# An antibody Fv against a Shewanella PepSY domain-containing protein

Target, the PepSY domain-containing protein from Shewanella: MHAGPFAKPERTTQGQEAKLKVRSGDEAARLVKQAYGGKVLRVQSVKVNGNPGYRVKLLQDSGRIVYVSVDARSGRLQAN

Starting Fv, with each chain numbered sequentially: VH: EVQLVESGPSLVKPSQTLSLTCSVTGDSSTDININWIRKFPGNKLEFMGYIFYSGIIFYKPSLKSRISITRDTSKNQYFLQLNSVTAEDTATYYCARNYESPDEPLDLIVYWGQGTSVTVSS VL: DIQMTQTTSSLSASLGDGITISCRASQDIDSNLNWYQQKPDGTVKLLIYYASNLLSGVPSRFSGSGSGTDYSLTISNLEQEDIATYFCQQSYILPYTFGGGTKLEIK

Here is the predicted structure of the unmutated complex.
């Protein structure tokens, strides 16, 4: 099976001349870990509010698995 | 089609180490997450541990002193070791693969192996 | 650890009937509740995720409901293939935990 039951989002804003505050998945992971603690389990490139962005999967010390969206243009983090 | 097959001994003596292999086929994804789950006589299910594709592992705290989960990503094989077994470890052991939706941030246990029955007895 | 309770261990019903299986969590799990079916041959399938979402390919006669600590699986218009044991599972906090199961028999 090449893909699961769901397809990855399209890359709709990559290559635009817009300035990005968050420029890599590694940077997104560091920002999320700094803000929320825990262990980063995965970083996916996704569209966030129509912008390039990341979804960071995080294992919190409590045992909760949470997802944090990162808008790469604005640098904004939002827990889901 | 994604398939998971558990393999290993069906009989293990008390105080020994139970070693099981989960072989994953039909899955070309690089983001494979694997849970180990067992079903006791009487149909109770127990989550044992969860290895994420990143290599991070979560062990159920009550098992943490006895359990080890490892993998060989080149062979898509995942391994469970349970040390110092007793009759209470008699169960059917499953490996199960999670799947994540790119559109919904959910971590779902979707694909289960057939299970392998292990008896711990003298 | 979060305790998951299915107080009914066994149900018997007739073809065409509807049944409801209850599951209670020892604390609020914010709808992070999944339902599994295990057939007599041992095959396990995910049916419902996040309390009420039907996995693709699962017949629409299955439905889930609930919130907080109380959840239910409903099967309408029972068919022979529905003979199975049904387990709830919370995915709110690791370690994941399962209910004790409810075995469904068709009389």
């Amino acid at each position: 099976m090449h893909a699961g039951p769901f397809a990855k989002p399209e890359r709709t804003t990559q290559g635009q001349e817009a300035k990005l505050k968050v420029r890599s998945g590694d940077e997104a992971a560091r920002l999320v870990k700094q803000a929320y603690g825990g262990k980063v389990l995965r970083v996916q490139s996704v569209k966030v509010n129509g912008n390039p962005g990341y979804r960071v999967k995080l294992l919190q010390d409590s045992g909760r698995i949470v997802y944090v969206s990162v808008d790469a243009r604005s640098g904004r983090l939002q827990a889901n | 089609e994604v398939q998971l097959v558990e393999s290993g001994p069906s009989l293990v003596k008390p105080s020994q180490t139970l070693s099981l292999t989960c072989s994953v086929t039909g899955d070309s994804s690089t983001d494979i997450n694997i849970n180990w789950i067992r079903k006791f006589p009487g149909n109770k299910l127990e989550f044992m541990g969860y290895i994420f594709y990143s290599g991070i592992i979560f062990y159920k705290p009550s098992l943490k002193s006895r359990i080890s989960i490892t993998r060989d990503t080149s062979k898509n094989q995942y391994f469970l070791q349970l040390n110092s077994v007793t009759a209470e470890d008699t169960a059917t052991y499953y490996c199960a693969r999670n799947y994540e939706s790119p559109d919904e941030p959910l971590d779902l246990i979707v694909y289960w192996g057939q299970g392998t029955s292990v008896t711990v007895s003298s | 650890d979060i305790q998951m309770t299915q107080t009914t261990s066994s149900l018997s019903a007739s073809l065409g009937d509807g049944i409801t299986i209850s599951c209670r969590a020892s604390q609020d799990i914010d709808s992070n509740l999944n339902w599994y079916q295990q057939k007599p041959d041992g095959t396990v399938k995910l049916l419902i995720y996040y309390a009420s979402n039907l996995l693709s390919g699962v017949p629409s006669r299955f439905s889930g409901s609930g919130s907080g600590t109380d959840y239910s699986l409903t099967i309408s218009n029972l068919e022979q293939e529905d003979i199975a044991t049904y387990f709830c599972q919370q995915s709110y906090i690791l370690p994941y935990t399962f209910g004790g199961g409810t075995k469904l028999e068709i009389k």

All structures and outcomes here came from computed predictions of the interface, and no affinity was measured.

## CDR-L3 and CDR-H3

The first mutant carried light-chain L94Y, in CDR-L3. The leucine lay against target G63 and I65, and its backbone was hydrogen-bonded to that of G63. The predicted call was worse than the parent sequence. The mutant could not be placed reliably on the target, so its contacts were unknown. A tyrosine ring may have been too bulky where the two backbones came so close.

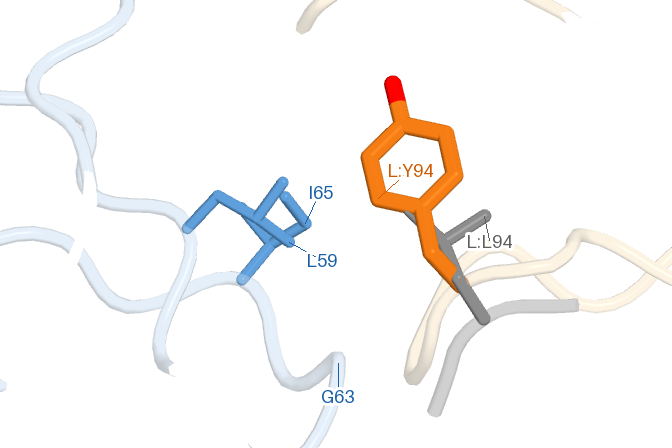
Light-chain L94Y beside target L59, G63 and I65, with the old side chain in gray, the new one in orange and target residues in blue. Dashes in these pictures mark polar contacts in a single prediction; the description keeps to bonds found in a majority of the models.

Heavy-chain P102L changed a CDR-H3 proline whose backbone was hydrogen-bonded to target R55. The predicted affinity exceeded that of the parent sequence, and the mutation was kept. Leucine preserved the hydrogen bond and also reached target Q44. The added contact may have helped, as may freeing the loop from proline's rigid ring.

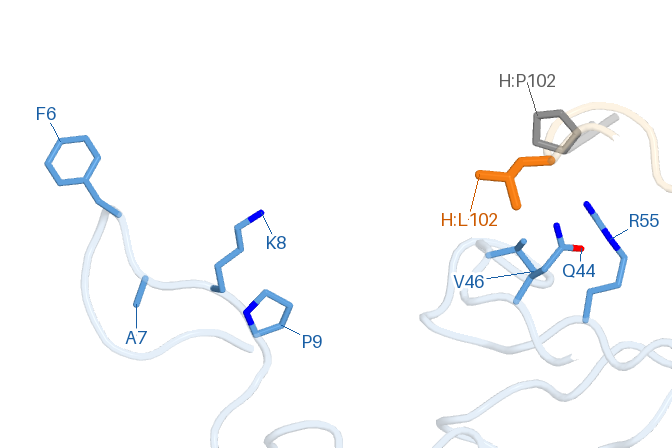
Heavy-chain P102L with nearby target residues, including Q44, V46 and R55.

Heavy-chain D107I replaced a CDR-H3 aspartate that formed a salt bridge with target K57. Its predicted effect on binding was strongly unfavorable, and no dependable binding arrangement emerged. Isoleucine cannot pair with a lysine's positive charge, so losing the salt bridge was the likely cause.

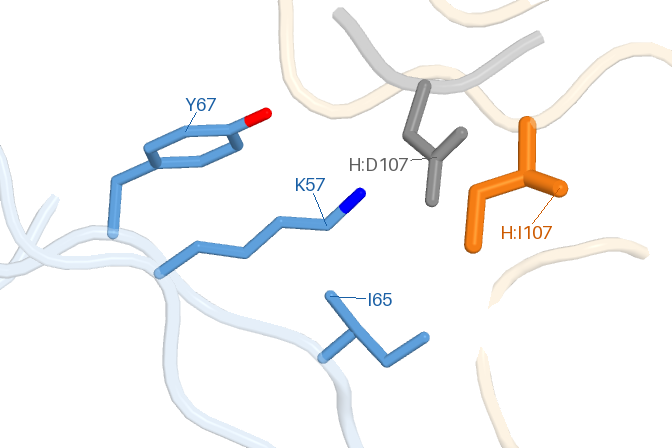
Heavy-chain D107I with target K57, I65 and Y67.

Heavy-chain E100D shortened another CDR-H3 acid, which formed salt bridges with target R42 and K57 and both touched and hydrogen-bonded to Y67. Taken alone, this mutant was expected to bind about as tightly as the parent sequence, and it was not adopted. Aspartate kept all these interactions, suggesting that the carboxylate mattered more than the length of its tether.

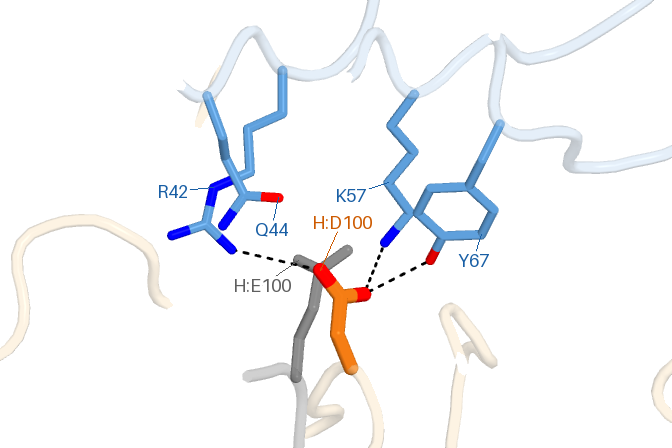
Heavy-chain E100D with target R42, Q44, K57 and Y67.

Heavy-chain E100D/L102Y/L106I combined that mutation with two others in CDR-H3. E100 engaged target R42, K57 and Y67, L102 touched Q44 and bonded to R55, and L106 only grazed Y67. Against the target, this mutant was predicted to perform better than the parent sequence, and all three mutations were carried forward.

D100 kept the glutamate's interactions and also rested against K57. Y102 made no consistent target contact in this model, and I106 remained marginal. These contacts did not explain the gain, and although E100D had been neutral alone, no single mutation could be given the credit.

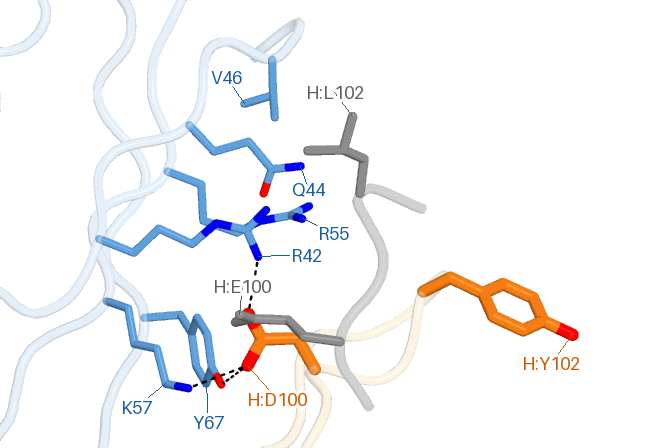
Heavy-chain E100D and L102Y with target R42, Q44, V46, R55, K57 and Y67.

## CDR-H2, CDR-H3 and the neighboring light chain

Heavy-chain I56V trimmed a CDR-H2 side chain that sat against target K39 and L41. The predicted call was no real difference, and the parent sequence stood. Valine covered the same residues, although heavy-chain D100 lost its close packing with K57. Isoleucine's extra carbon apparently contributed little.

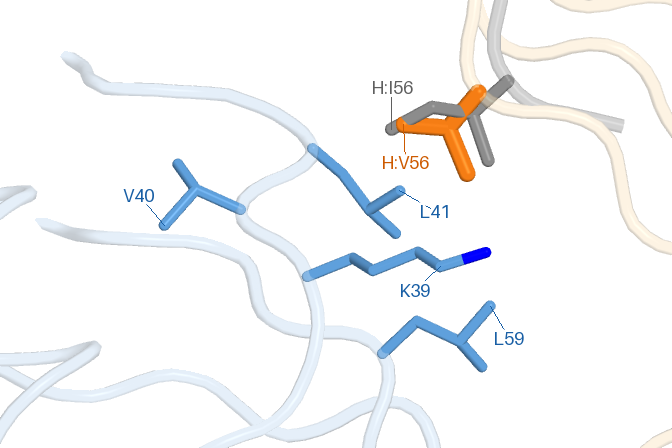
Heavy-chain I56V with target K39, V40, L41 and L59.

Heavy-chain Y99E put an acid at a CDR-H3 position with no consistent target contact. The computed affinity roughly equaled that of the parent sequence, and the tyrosine stayed. Glutamate found no steady partner either. Even opposite a face rich in lysine and arginine, negative charge seemed of little use without a partner in reach.

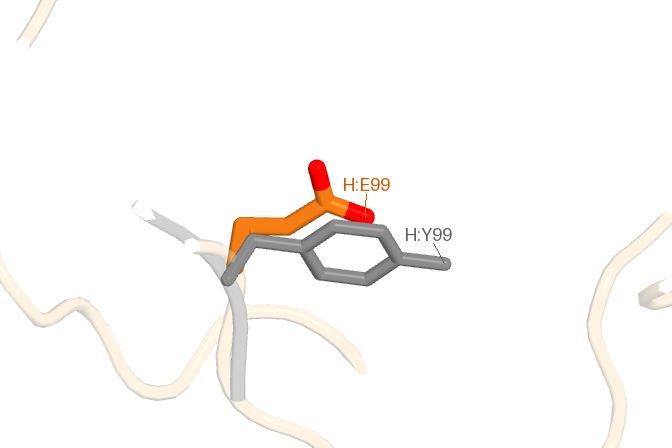
Heavy-chain Y99E, with no target residue close enough to be drawn.

The next mutant joined heavy-chain I106L/D107Y to light-chain Y92E. Heavy-chain I106 brushed target Y67, while D107 formed its salt bridge with K57 and lay against I65. Light-chain Y92, in CDR-L3, rested on R64 and hydrogen-bonded to it. The predicted effect on binding was strongly unfavorable, and the model gave no trustworthy placement. Losing D107 was a plausible cause, given the D107I result, but the other mutations may have contributed.

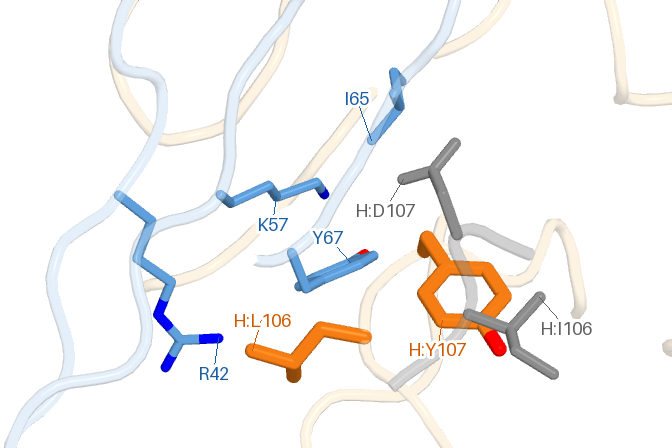
Heavy-chain D107Y and I106L, laid onto the earlier design's pose, with target R42, K57, I65 and Y67.

Heavy-chain D100W/D107M came together with light-chain Y96P. D100 engaged target R42, K57 and Y67, D107 engaged K57 and I65, and Y96, in CDR-L3, made only glancing contact with I65. The predictions suggested that this mutant would bind far less tightly than the parent sequence. Its position on the target was unresolved. Removing both acids probably deprived R42 and K57 of important partners, though the proline could also have distorted CDR-L3.

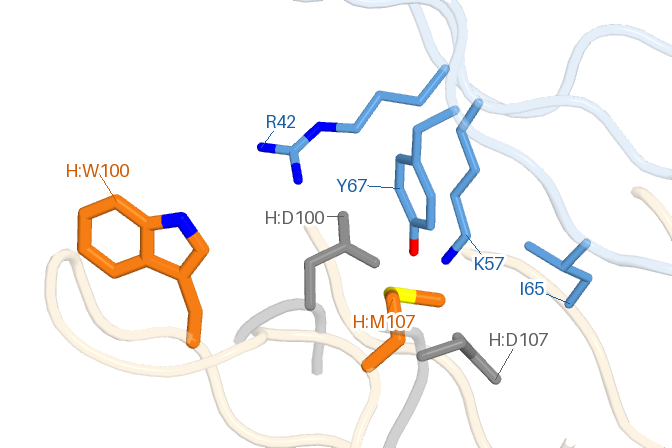
Heavy-chain D107M and D100W, laid onto the earlier design's pose, with target R42, K57, I65 and Y67.

## Target K57 and its surroundings

Heavy-chain N33D altered a CDR-H1 asparagine that only just reached target K57. Against the target, the mutant was predicted to perform better than the parent sequence, and it became the new parent. D33 formed a salt bridge with K57, joining heavy-chain D100 and D107 around that lysine. Aspartate has nearly the same shape as asparagine, so the gain most likely came from the charge, which here, unlike at position 99, had a partner within reach.

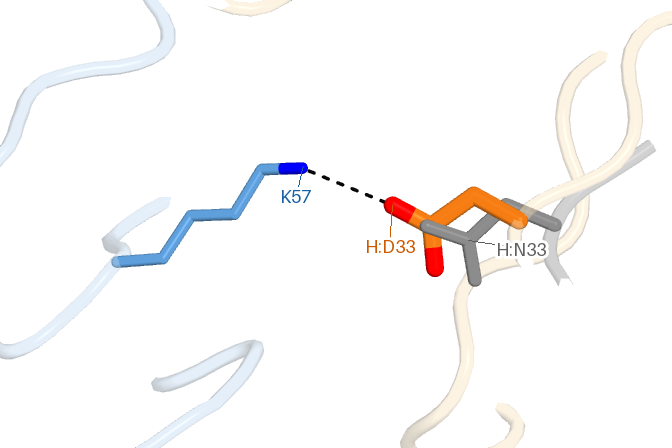
Heavy-chain N33D with target K57.

Heavy-chain D107L exchanged the aspartate touching target K57 and I65 for a hydrophobic residue of similar shape. The predicted call was far worse. Leucine lost the salt bridge and scarcely met either residue, the Fv shifted on the target, and heavy-chain D100 no longer rested against Y67. Together with D107I, this suggested that position 107 needed its charge to anchor the complex, even with D33 present.

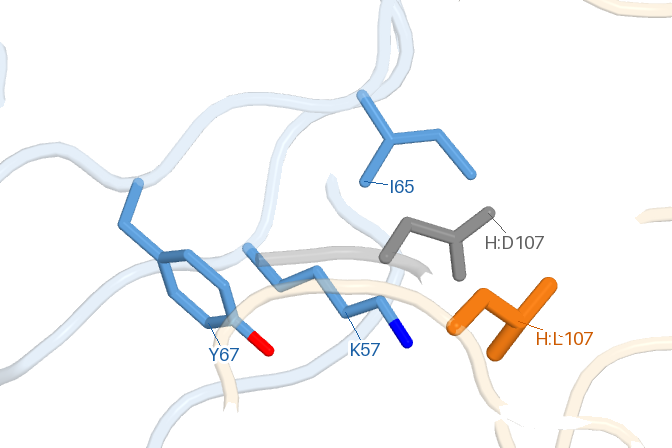
Heavy-chain D107L with target K57, I65 and Y67.

Heavy-chain D33Q/Y102F was paired with light-chain Y92H. D33 held its salt bridge with target K57, and Y92 lay against R64. In the model of the current parent sequence, Y102 touched Q44 and its backbone bonded to R55. The predicted affinity trailed that of the parent sequence.

Q33 made only a hydrogen bond to K57. F102 kept the backbone bond and spread across P9, Q44, V46 and R55, while H92 stayed against R64. The lost salt bridge may have outweighed the broader contact at position 102, but the mutations were not tested separately.

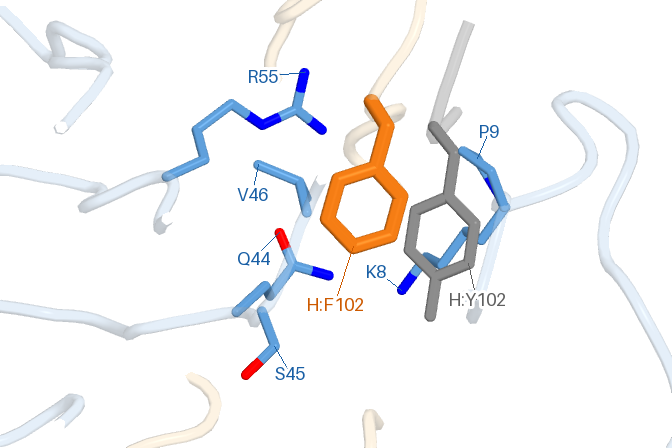
Heavy-chain Y102F, with the old binder laid onto the new pose, near target residues including P9, Q44, V46 and R55.

Heavy-chain F52L/P105S was likewise combined with light-chain Y92H. F52, in CDR-H2, covered target L41 and I65; P105, in CDR-H3, lay against R55 and Y67; and Y92 touched R64. The predicted effect on binding was strongly unfavorable, with no credible docked arrangement. Less hydrophobic cover and a looser CDR-H3 were both possible causes, and a contribution from Y92H could not be excluded.

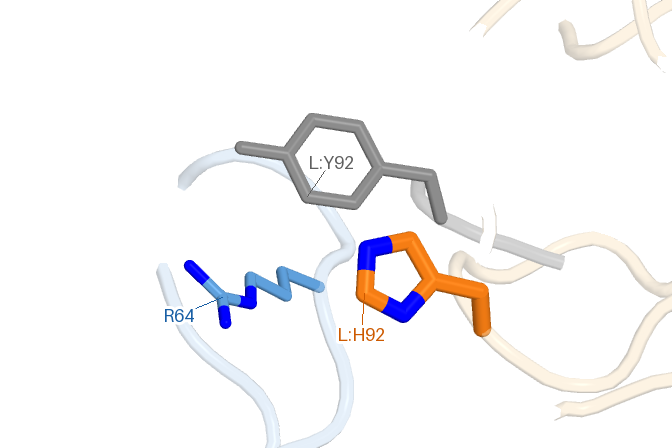
Light-chain Y92H with target R64.

Heavy-chain D100M removed the carboxylate that bridged target R42 and K57 and hydrogen-bonded to Y67. Taken alone, this mutant was expected to bind far less tightly than the parent sequence. Methionine touched R42 and Q44 but made none of those polar interactions, and heavy-chain D107 lost contact with I65. Since glutamate and aspartate had been interchangeable here, the acid group itself appeared to be what counted.

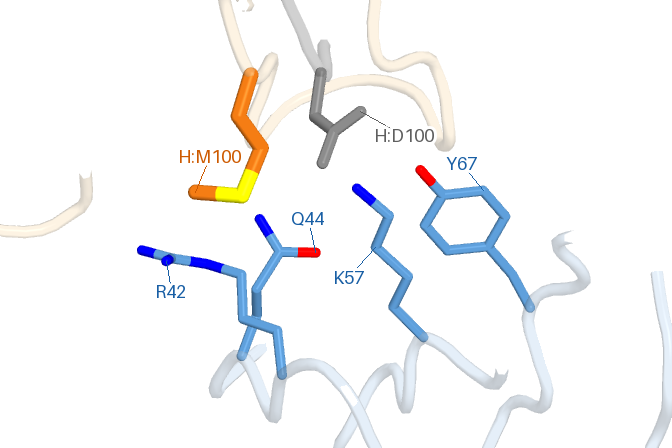
Heavy-chain D100M with target R42, Q44, K57 and Y67.

## The patches at target K39 and G63

Heavy-chain I56R placed a long, positive side chain where isoleucine touched target K39 and L41. Against the target, it was predicted to perform on par with the parent sequence and was not retained. Arginine kept both contacts and added a hydrogen bond to the V40 backbone, while heavy-chain Y102 lost touch with Q44. Its hydrocarbon stem probably stood in for isoleucine, and the new bond brought no evident net gain.

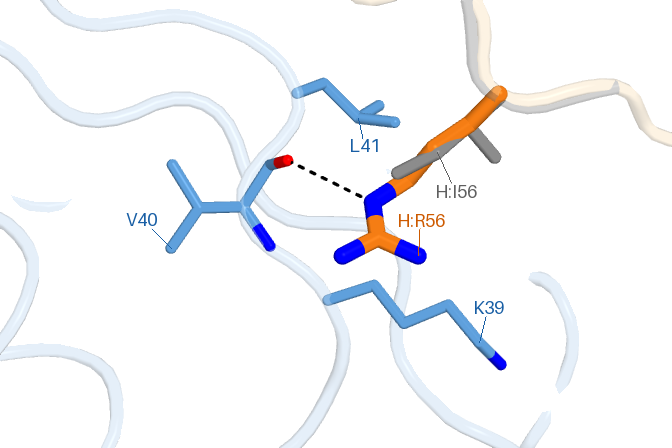
Heavy-chain I56R, with the old binder laid onto the new pose, beside target K39, V40 and L41.

Heavy-chain I56V was then tried on the parent sequence containing D33, again shortening the side chain against target K39 and L41. The predicted call was no real difference, so isoleucine stayed. Valine preserved both contacts, reinforcing the impression of a tolerant position.

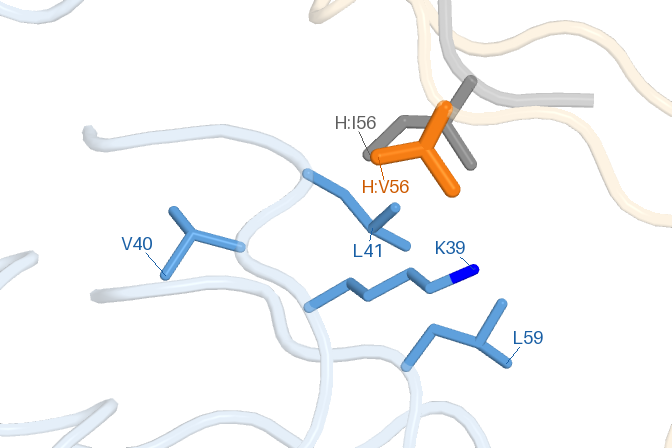
Heavy-chain I56V with target K39, V40, L41 and L59.

Light-chain I93V made the same trim in CDR-L3, where isoleucine lay against target G63 and R64. The computed affinity about equaled that of the parent sequence, which was left unchanged. Valine met the same residues, so the smaller branched side chain seemed sufficient.

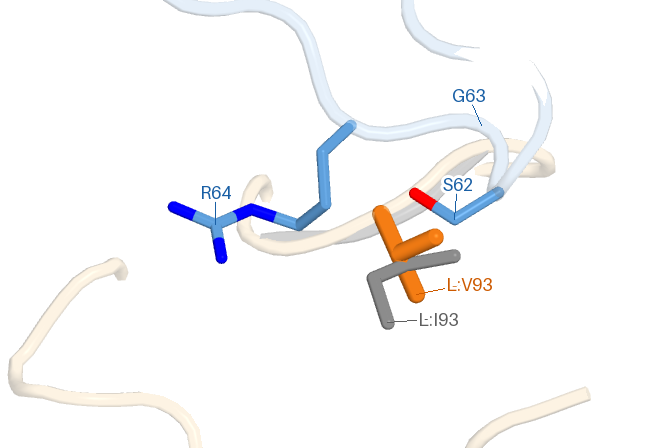
Light-chain I93V, with the old binder laid onto the new pose, beside target S62, G63 and R64.

## The interface as a whole

The best design differed from the start by heavy-chain N33D/E100D/P102Y/L106I. It was predicted to bind far better than the starting Fv, although confidence in its modeled interface was only moderate.

Its sequence was: VH: EVQLVESGPSLVKPSQTLSLTCSVTGDSSTDIDINWIRKFPGNKLEFMGYIFYSGIIFYKPSLKSRISITRDTSKNQYFLQLNSVTAEDTATYYCARNYDSYDEPIDLIVYWGQGTSVTVSS VL: DIQMTQTTSSLSASLGDGITISCRASQDIDSNLNWYQQKPDGTVKLLIYYASNLLSGVPSRFSGSGSGTDYSLTISNLEQEDIATYFCQQSYILPYTFGGGTKLEIK

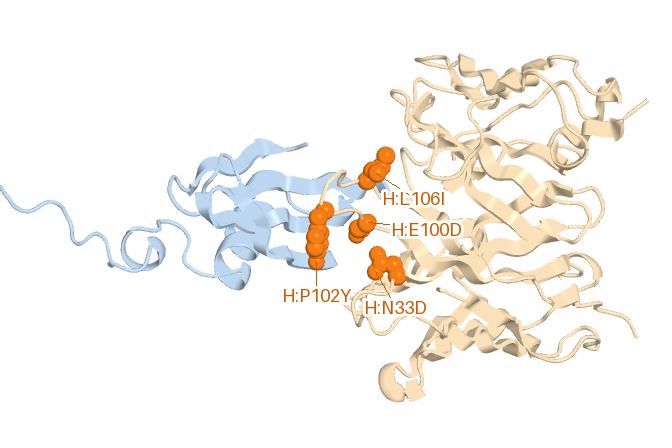
The whole final complex, with the target in pale blue, the binder in pale orange and the side chains that differ from the start as orange spheres.

Above all, the predictions favored acids placed within reach of target K57 and R42. Heavy-chain D33, D100 and D107 surrounded K57, while D100 and the untested D31 paired with R42. Position 100 accepted either aspartate or glutamate, and an acid at the non-contacting position 99 added nothing.

Around this charged center, the favored design supplied hydrophobic and aromatic cover: heavy-chain F52 on target L41 and I65, P105 on R55 and Y67, and light-chain Y92 on R64. These were changed only in combinations, so their individual importance remained uncertain. Light-chain L94 was preferred to tyrosine beside G63 and I65. Heavy-chain position 102, near Q44 and R55, favored leucine over proline and ended as tyrosine. Heavy-chain position 56 tolerated isoleucine, valine or arginine, and light-chain position 93 tolerated isoleucine or valine.

The predictions argued against a bulky ring at light-chain position 94 and, most strongly, against trading the acids at heavy-chain positions 100 and 107 for hydrophobic side chains.